A lone tyrosine, set in a loop between two helices, is the only aromatic residue in the site considered here, near the C terminus of a 4Fe-4S ferredoxin from the TACK group of archaea.

Target sequence: MSLTYRRLTEFNVAGRELREKRRLLVYGSCIFHEYPDILSRFSEGRVALGVCLEAEHLNVVALKLASIFARVDLEEVVVLTVDGSPHCIQLHHAVEEARKVTGRQINVRHFVIEGGEALEVSPEAVKVARYLSKIQRLLNKT

The starting design, a 66-residue minibinder: SERRIREMLARFRRDPEAARRFLRAVRAVFKGGGSLAEFNMNEDDAIDFFQNMTPEDYDEMERIAN

A model of the two together, with the target as the first chain:
């Protein structure tokens, strides 16, 4: 009940749920089965939509994100992936690109799961590297 | 490229403070300020550098900069 898998690419943008909550979680689909406790915590107060980039084309995902961002006045988008996944960086990039293309003032926060724990990563880390937890630790060293 | 990564890590092993300056410069540049000129890099060079580092290279850089 608290966890129902809902696919981003099938989401009905015209509905009221996201327009009312104004907060979106976009996550890598493996998290639904591998880290349900983390997913449950991140889903609180958000519409939670899953993405599988092994099964779904990046361009379709990116277009859907841009459509959502253009049509819904979102306050916040959280991106949650498993660190080191071959496709995790692509999802983080797609969300940032959708924000840029639409010109929306959305608070985007990025997280990766490393060693069973969620670590927040900065937009600059997302921009520069594919090993998100490692680059974030380097940038934290000042 | 691989050669630049090896040369930069060798430099940082000899001069850990240079490694710390590099990381501060990277953070500053991608926040919209700063410069990587000390390291003969532009923004695209830094992206290439980090995207081609191995996980082991990241760990070594972390040890150097600690």
């Amino acid at each position: 009940m608290s966890l129902t898998y809902r696919r981003l690419t099938e989401f009905n943008v015209a509905g009221r749920e996201l327009r009312e909550k104004r907060r979106l979680l976009v996550y890598g689909s493996c998290i639904f089965h591998e880290y349900p406790d983390i997913l449950s915590r991140f889903s609180e107060g958000r519409v939670a939509l899953g993405v599988c980039l092994e099964a779904e084309h990046l361009n379709v995902v990116a277009l859907k994100l841009a459509s959502i961002f253009a049509r819904v006045d979102l306050e916040e988008v959280v991106v949650l992936t498993v660190d080191g996944s071959p496709h995790c960086i692509q999802l983080h990039h797609a969300v940032e690109e959708a924000r840029k293309v639409t010109g929306r003032q959305i608070n985007v926060r990025h997280f990766v799961i490393e060693g069973g724990e969620a670590l927040e990563v900065s937009p600059e880390a997302v921009k520069v590297a594919r090993y998100l937890s490692k680059i974030q630790r380097l940038l934290n060293k000042t | 490229s691989e050669r630049r990564i090896r040369e930069m890590l060798a430099r940082f092993r000899r001069d850990p403070e240079a490694a710390r300056r590099f990381l501060r410069a990277v953070r500053a540049v991608f926040k919209g300020g700063g410069s990587l000129a000390e390291f003969n890099m532009n923004e695209d060079d830094a992206i290439d550098f980090f995207q081609n580092m191995t996980p082991e290279d990241y760990d070594e850089m972390e040890r150097i900069a600690n």

All structures and binding effects described here are computed rather than measured. The target's helices present Val128, Ile135, Leu138 and Leu139 around that tyrosine, Tyr131, among charged residues such as Glu124 and Lys134. The binder meets them with helices 2, 3 and 4. Residue numbers up to 66 refer to the binder and higher ones to the target. Each trial mutates the parent sequence, meaning the best design so far, and is compared with it.

## Trial 1: Leu23 and Glu43

Mutating Leu23 to Phe and Glu43 to Leu makes predicted binding far weaker. In the parent, Leu23 of helix 2 rests against target Leu138, while Glu43 of helix 3 has no consistent partner. The variant cannot be placed reliably on the target. The ring may crowd Leu138, but either mutation could be responsible.

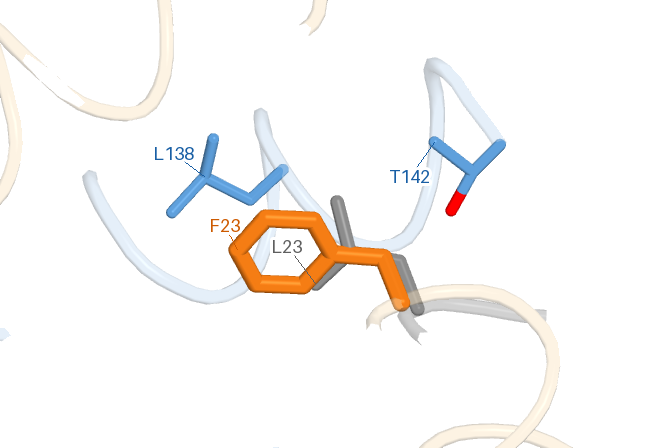
Leu23 to Phe near target Leu138 and Thr142, with the old side chain gray, the new one orange and target residues blue. The close-ups each come from a single predicted structure, whose polar contacts are dashed; the description keeps to bonds found in a majority of the models.

## Trial 2: Phe50 and Asp59

With Phe50 to Arg and Asp59 to Glu, computed binding goes down sharply. Phe50 of helix 3 covers target Val128 and Ile135, and Asp59 of helix 4 forms a salt bridge with Lys134. The variant's position is uncertain. Since glutamate preserves the negative charge, arginine against nonpolar side chains is the likelier problem.

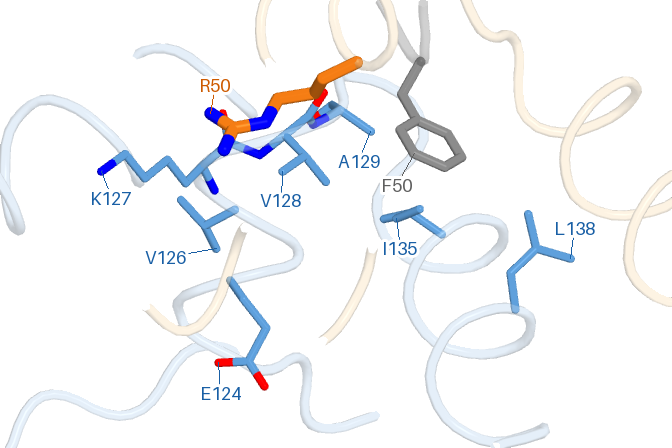
Phe50 to Arg, overlaid on the parent's pose, near target Val128 and Ile135.

## Trial 3: Arg27

Arg27 to Leu leaves predicted binding about level, so the parent sequence stands. This helix 2 arginine hydrogen-bonds to the backbone of target Leu139 and lies against Thr142. Leucine instead touches Glu124 and Leu139, and that packing may offset the lost bond.

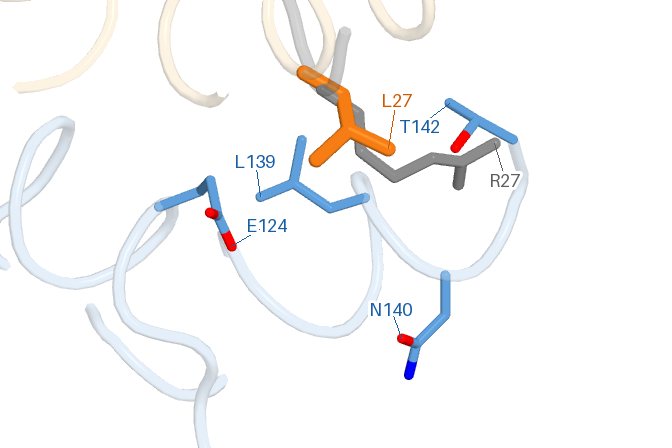
Arg27 to Leu near target Glu124, Leu139 and Thr142.

## Trial 4: Phe50

Phe50 to Lys comes out far behind in the prediction. Without the ring over target Val128 and Ile135, no dependable binding arrangement emerges. This single mutation supports the inference from trial 2: burying a charge on a nonpolar patch strips away its water and offers nothing in return.

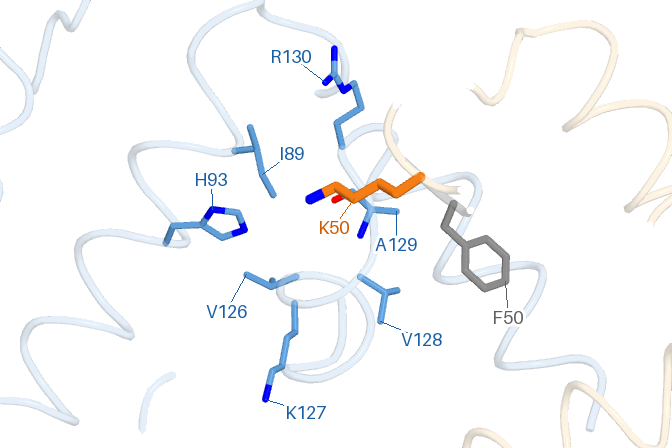
Phe50 to Lys, overlaid on the parent's pose, near target Val128 and Ala129.

## Trial 5: Ile47

Ile47 to Met underperforms in silico. The isoleucine, in helix 3, sits against target Val128, whereas the methionine variant has no clear placement. Both are nonpolar, so the compact, branched shape probably matters.

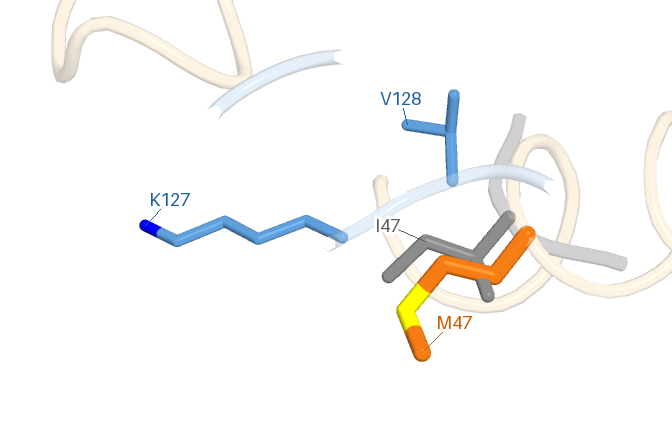
Ile47 to Met beside target Lys127 and Val128.

## Trial 6: Phe30 and Pro55

A variant combining Phe30 to Arg with Pro55 to Met is predicted to bind more weakly. Phe30 of helix 2 lies across target Glu124, Lys127 and Val128, and Pro55 of helix 4 meets Tyr131 and Lys134. The new contacts are uncertain. Lys127 could repel arginine, or replacing proline could disturb helix 4.

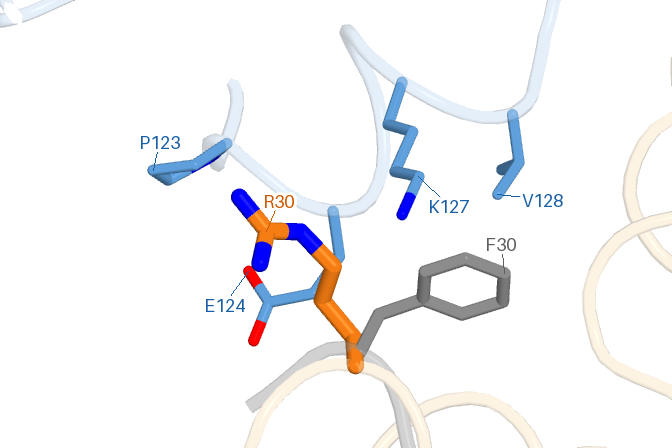
Phe30 to Arg near target Glu124, Lys127 and Val128.

## Trial 7: Arg27 and Lys31

Computed binding goes down with Arg27 to Val and Lys31 to Asn. The parent's long side chains reach target Leu139 and Thr142 from position 27, and Glu124 from position 31. The variant gives no trustworthy complex, perhaps because both replacements are shorter and less suited to a helix.

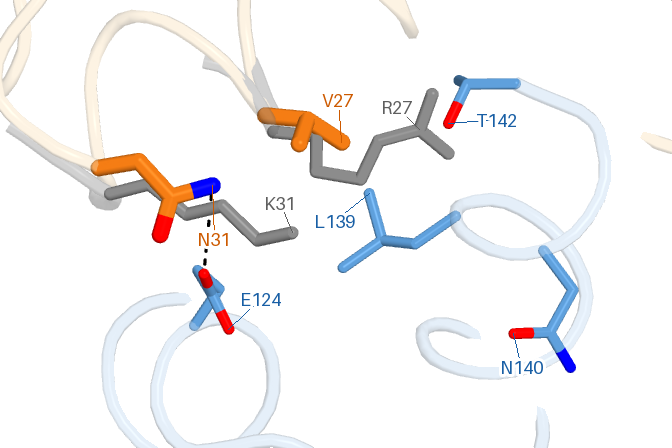
Arg27 to Val and Lys31 to Asn near target Glu124, Leu139 and Thr142.

## Trial 8: Phe30 and Ala65

Phe30 to Met with Ala65 to Ser comes out ahead in the prediction, and both enter the parent sequence. Methionine retains the ring's contacts with target Glu124, Lys127 and Val128, and its flexible chain may follow that surface more closely. Ser65 of helix 4 grazes Leu138, where alanine had no regular contact. Their contributions cannot be separated.

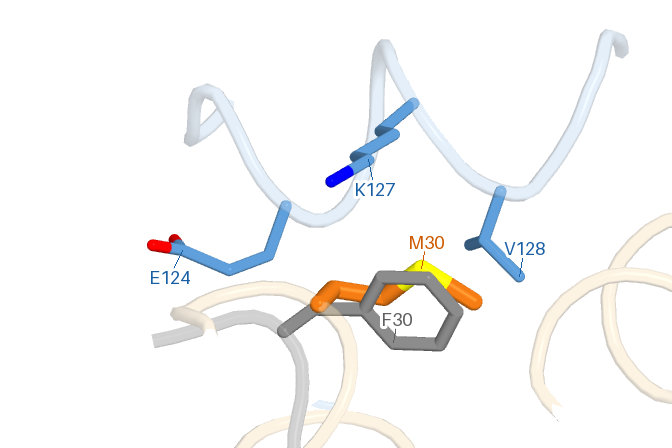
Phe30 to Met near target Glu124, Lys127 and Val128.

## Trial 9: Ala46 and Asp59

Predicted binding is much weaker after Ala46 to Trp and Asp59 to Lys. Ala46 of helix 3 only brushes target Val128, but may lack room for an indole ring. Reversing the charge at position 59 would turn attraction to target Lys134 into repulsion. The modelled complex is too uncertain to distinguish these explanations.

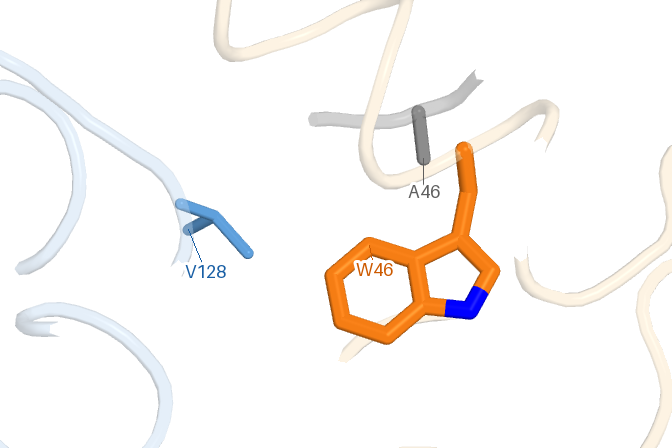
Ala46 to Trp beside target Val128.

## Trial 10: Tyr58 and Glu62

Tyr58 to Arg with Glu62 to Ile underperforms heavily in silico. From helix 4, Tyr58 spans target Tyr131, Lys134, Ile135 and Leu138, while Glu62 pairs with Arg137 and touches Leu138 and Lys141. The variant finds no convincing position. Losing a broad ring and becoming more positive beside a basic surface could both contribute.

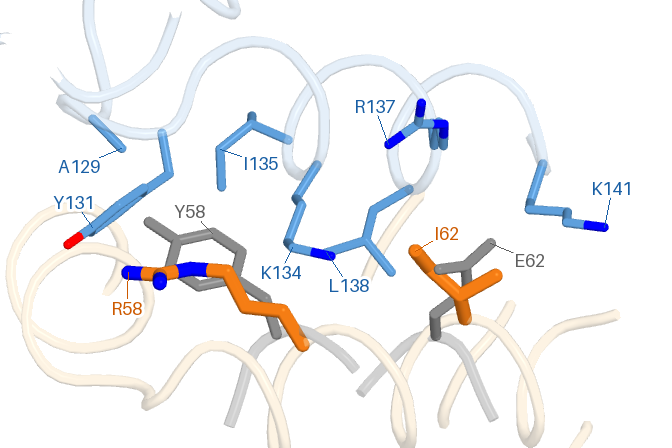
Tyr58 to Arg and Glu62 to Ile near target Tyr131, Lys134, Arg137 and Leu138.

## Trial 11: Val26 and Glu62

With Val26 to Met and Glu62 to Asp, the binder is predicted to bind more tightly, and both mutations carry forward. Val26 of helix 2 scarcely reaches target Val128, whereas methionine packs against both Val128 and Leu139, plausibly filling a gap. Asp62 shifts the salt bridge from Arg137 to Lys141 and adds a backbone hydrogen bond there. Either change could explain the gain, which comes despite Leu23 losing contact with target Thr142.

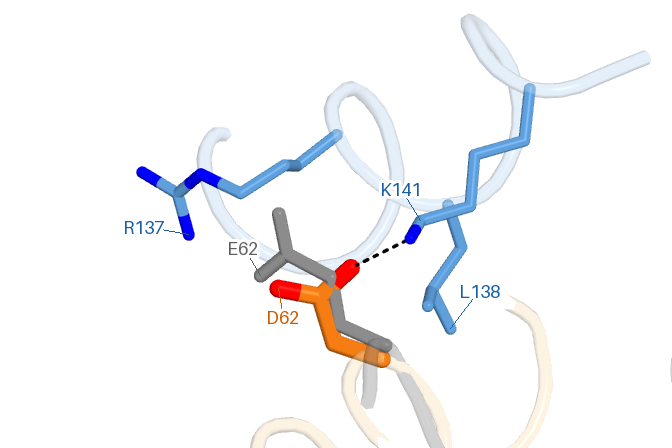
Glu62 to Asp near target Arg137, Leu138 and Lys141.

## Trial 12: Arg24 and Met30

Arg24 to Gln with Met30 to Lys sends computed binding down steeply. Arg24 of helix 2 touches target Thr142, and Met30 covers Glu124, Lys127 and Val128. The variant's contacts are unresolved. As in trial 6, positive charge at position 30 is a suspect, although neither trial isolates it.

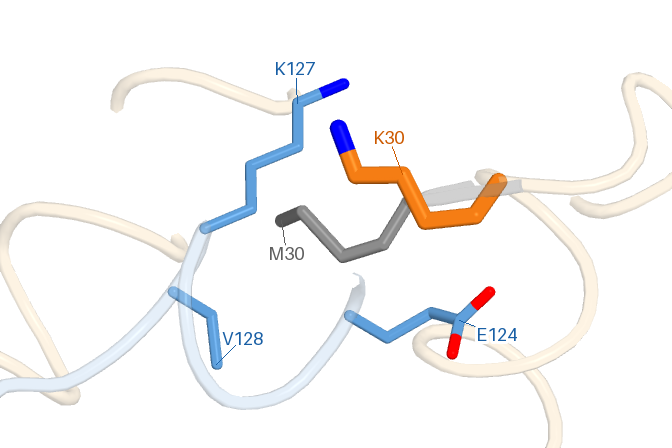
Met30 to Lys, overlaid on the parent's pose, near target Glu124, Lys127 and Val128.

## Trial 13: Met26 and Met61

Changing Met26 to Tyr and Met61 to Tyr puts the design far behind in the prediction. Tyr26 still meets target Val128 and Leu139, adding a hydrogen bond to the Glu124 backbone, and position 61 of helix 4 stays against Leu138. Elsewhere, Gln51 gains contact with Val128, Met30 loses it, and Asp62 leaves Arg137. The rigid rings may displace their neighbours, though the contacts hardly explain so large a loss.

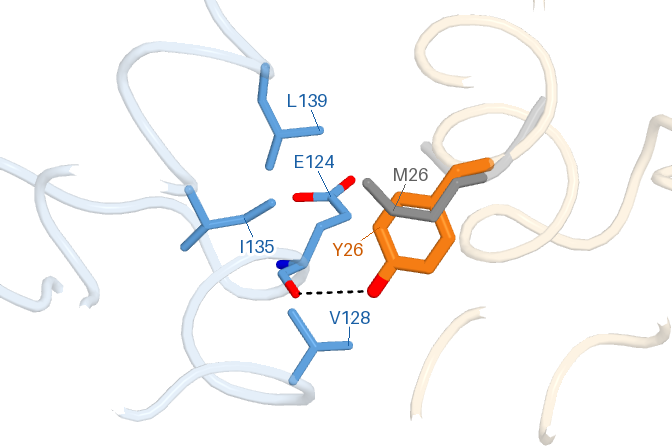
Met26 to Tyr near target Glu124, Val128 and Leu139.

## Trial 14: Gln51 and Met61

Gln51 to Trp with Met61 to Val gives weaker predicted binding. Trp51 of helix 3 keeps a backbone hydrogen bond with target Arg130 and adds packing against Ile89, His93, Ala129 and Arg130. Val61 still touches Leu138. Met30 trades Lys127 for Leu139 and Asp62 gains packing with Lys141, but Arg27 loses its packing against Leu139 and its bond to Thr142. The added surface may come at the expense of helix 2's fit.

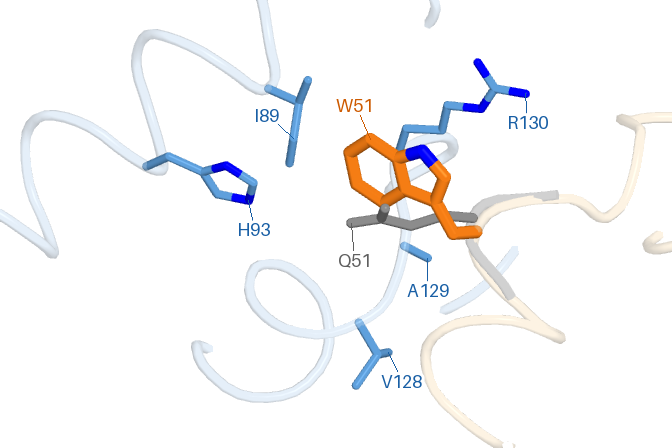
Gln51 to Trp near target Ile89, His93, Ala129 and Arg130.

## Trial 15: Leu23

The Leu23 to Gln variant is predicted to bind far more weakly. Leucine's contact with target Leu138 gives way to an ill-defined complex. Glutamine is similar in size but polar, which suggests that this position depends on nonpolar packing.

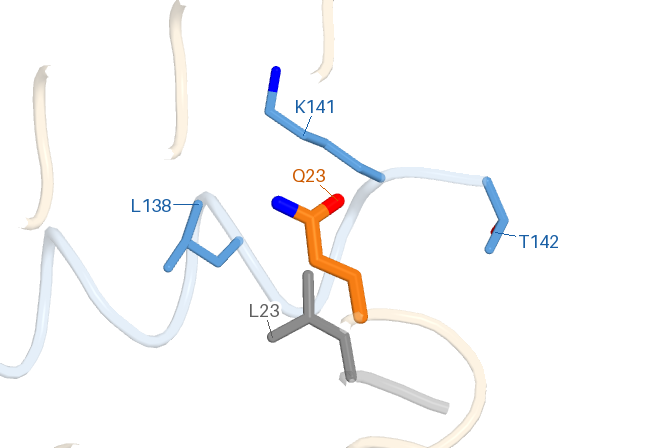
Leu23 to Gln near target Leu138, Lys141 and Thr142.

## Trial 16: Ser65

Ser65 to Leu outperforms in silico and joins the parent sequence. Serine only skims target Leu138 and Lys141, while leucine packs against both, probably extending the nonpolar interface and favoring the helix. Elsewhere, Leu23 regains target Thr142 and Arg27 reaches Glu124, while Asp62 loses contact with Arg137.

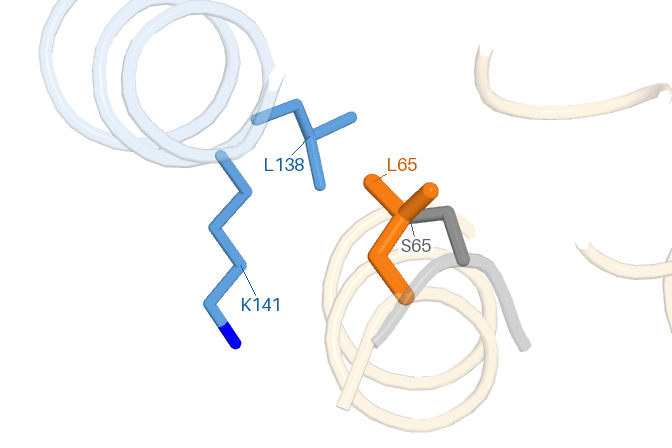
Ser65 to Leu beside target Leu138 and Lys141.

## Trial 17: Arg24 and Ile47

After Arg24 to Gln and Ile47 to Trp, predicted binding is far weaker. Gln24 preserves the contact with target Thr142. Trp47 abandons isoleucine's packing against Val128 for a hydrogen bond to the Lys127 backbone, and Gln51 gains one to the Val128 backbone. Together with trial 5, this points toward a poor fit at position 47, without clearing Gln24.

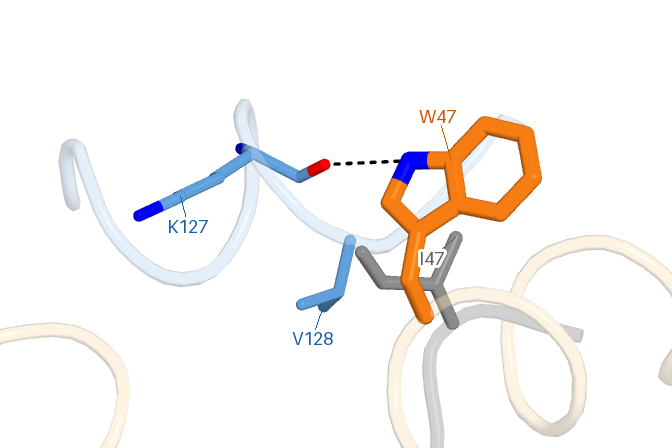
Ile47 to Trp beside target Lys127 and Val128.

## What the target wants

The best design comes from trial 16 and is predicted to bind far more tightly than the start. It carries Val26 to Met, Phe30 to Met, Glu62 to Asp and, by way of serine, Ala65 to Leu.

Final sequence: SERRIREMLARFRRDPEAARRFLRAMRAVMKGGGSLAEFNMNEDDAIDFFQNMTPEDYDEMDRILN

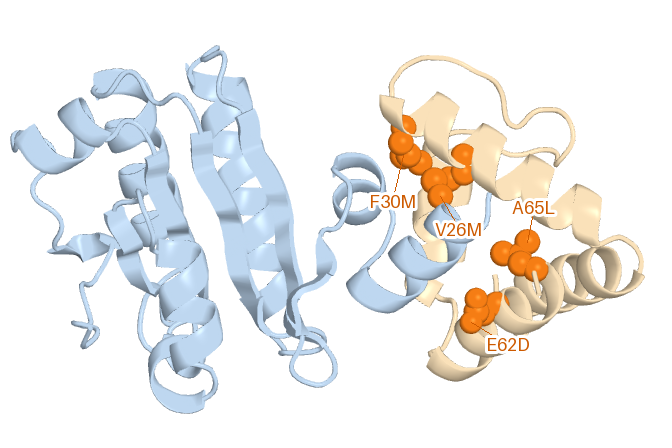
The final complex, with the target pale blue, the binder pale orange and side chains that differ from the start as orange spheres.

The predictions favor a close nonpolar cover over target Val128, Ile135, Leu138 and Leu139. On the binder, this means aromatic rings at positions 50 and 58, compact isoleucine at 47, leucines at 23 and 65, and flexible methionines at 26, 30 and 61. Single mutations support the choices at 23, 47, 50 and 65, while the others rest on paired changes. Around this core, aspartates at 59 and 62 complement target Lys134 and Lys141, and position 27 accepts arginine or leucine.

The predictions disfavor positive charge at position 50, and probably at 30, 58 and 59, along with a polar residue at 23. Large rings in place of aliphatic interface residues also appear only in variants with weaker computed binding, even when they add hydrogen bonds.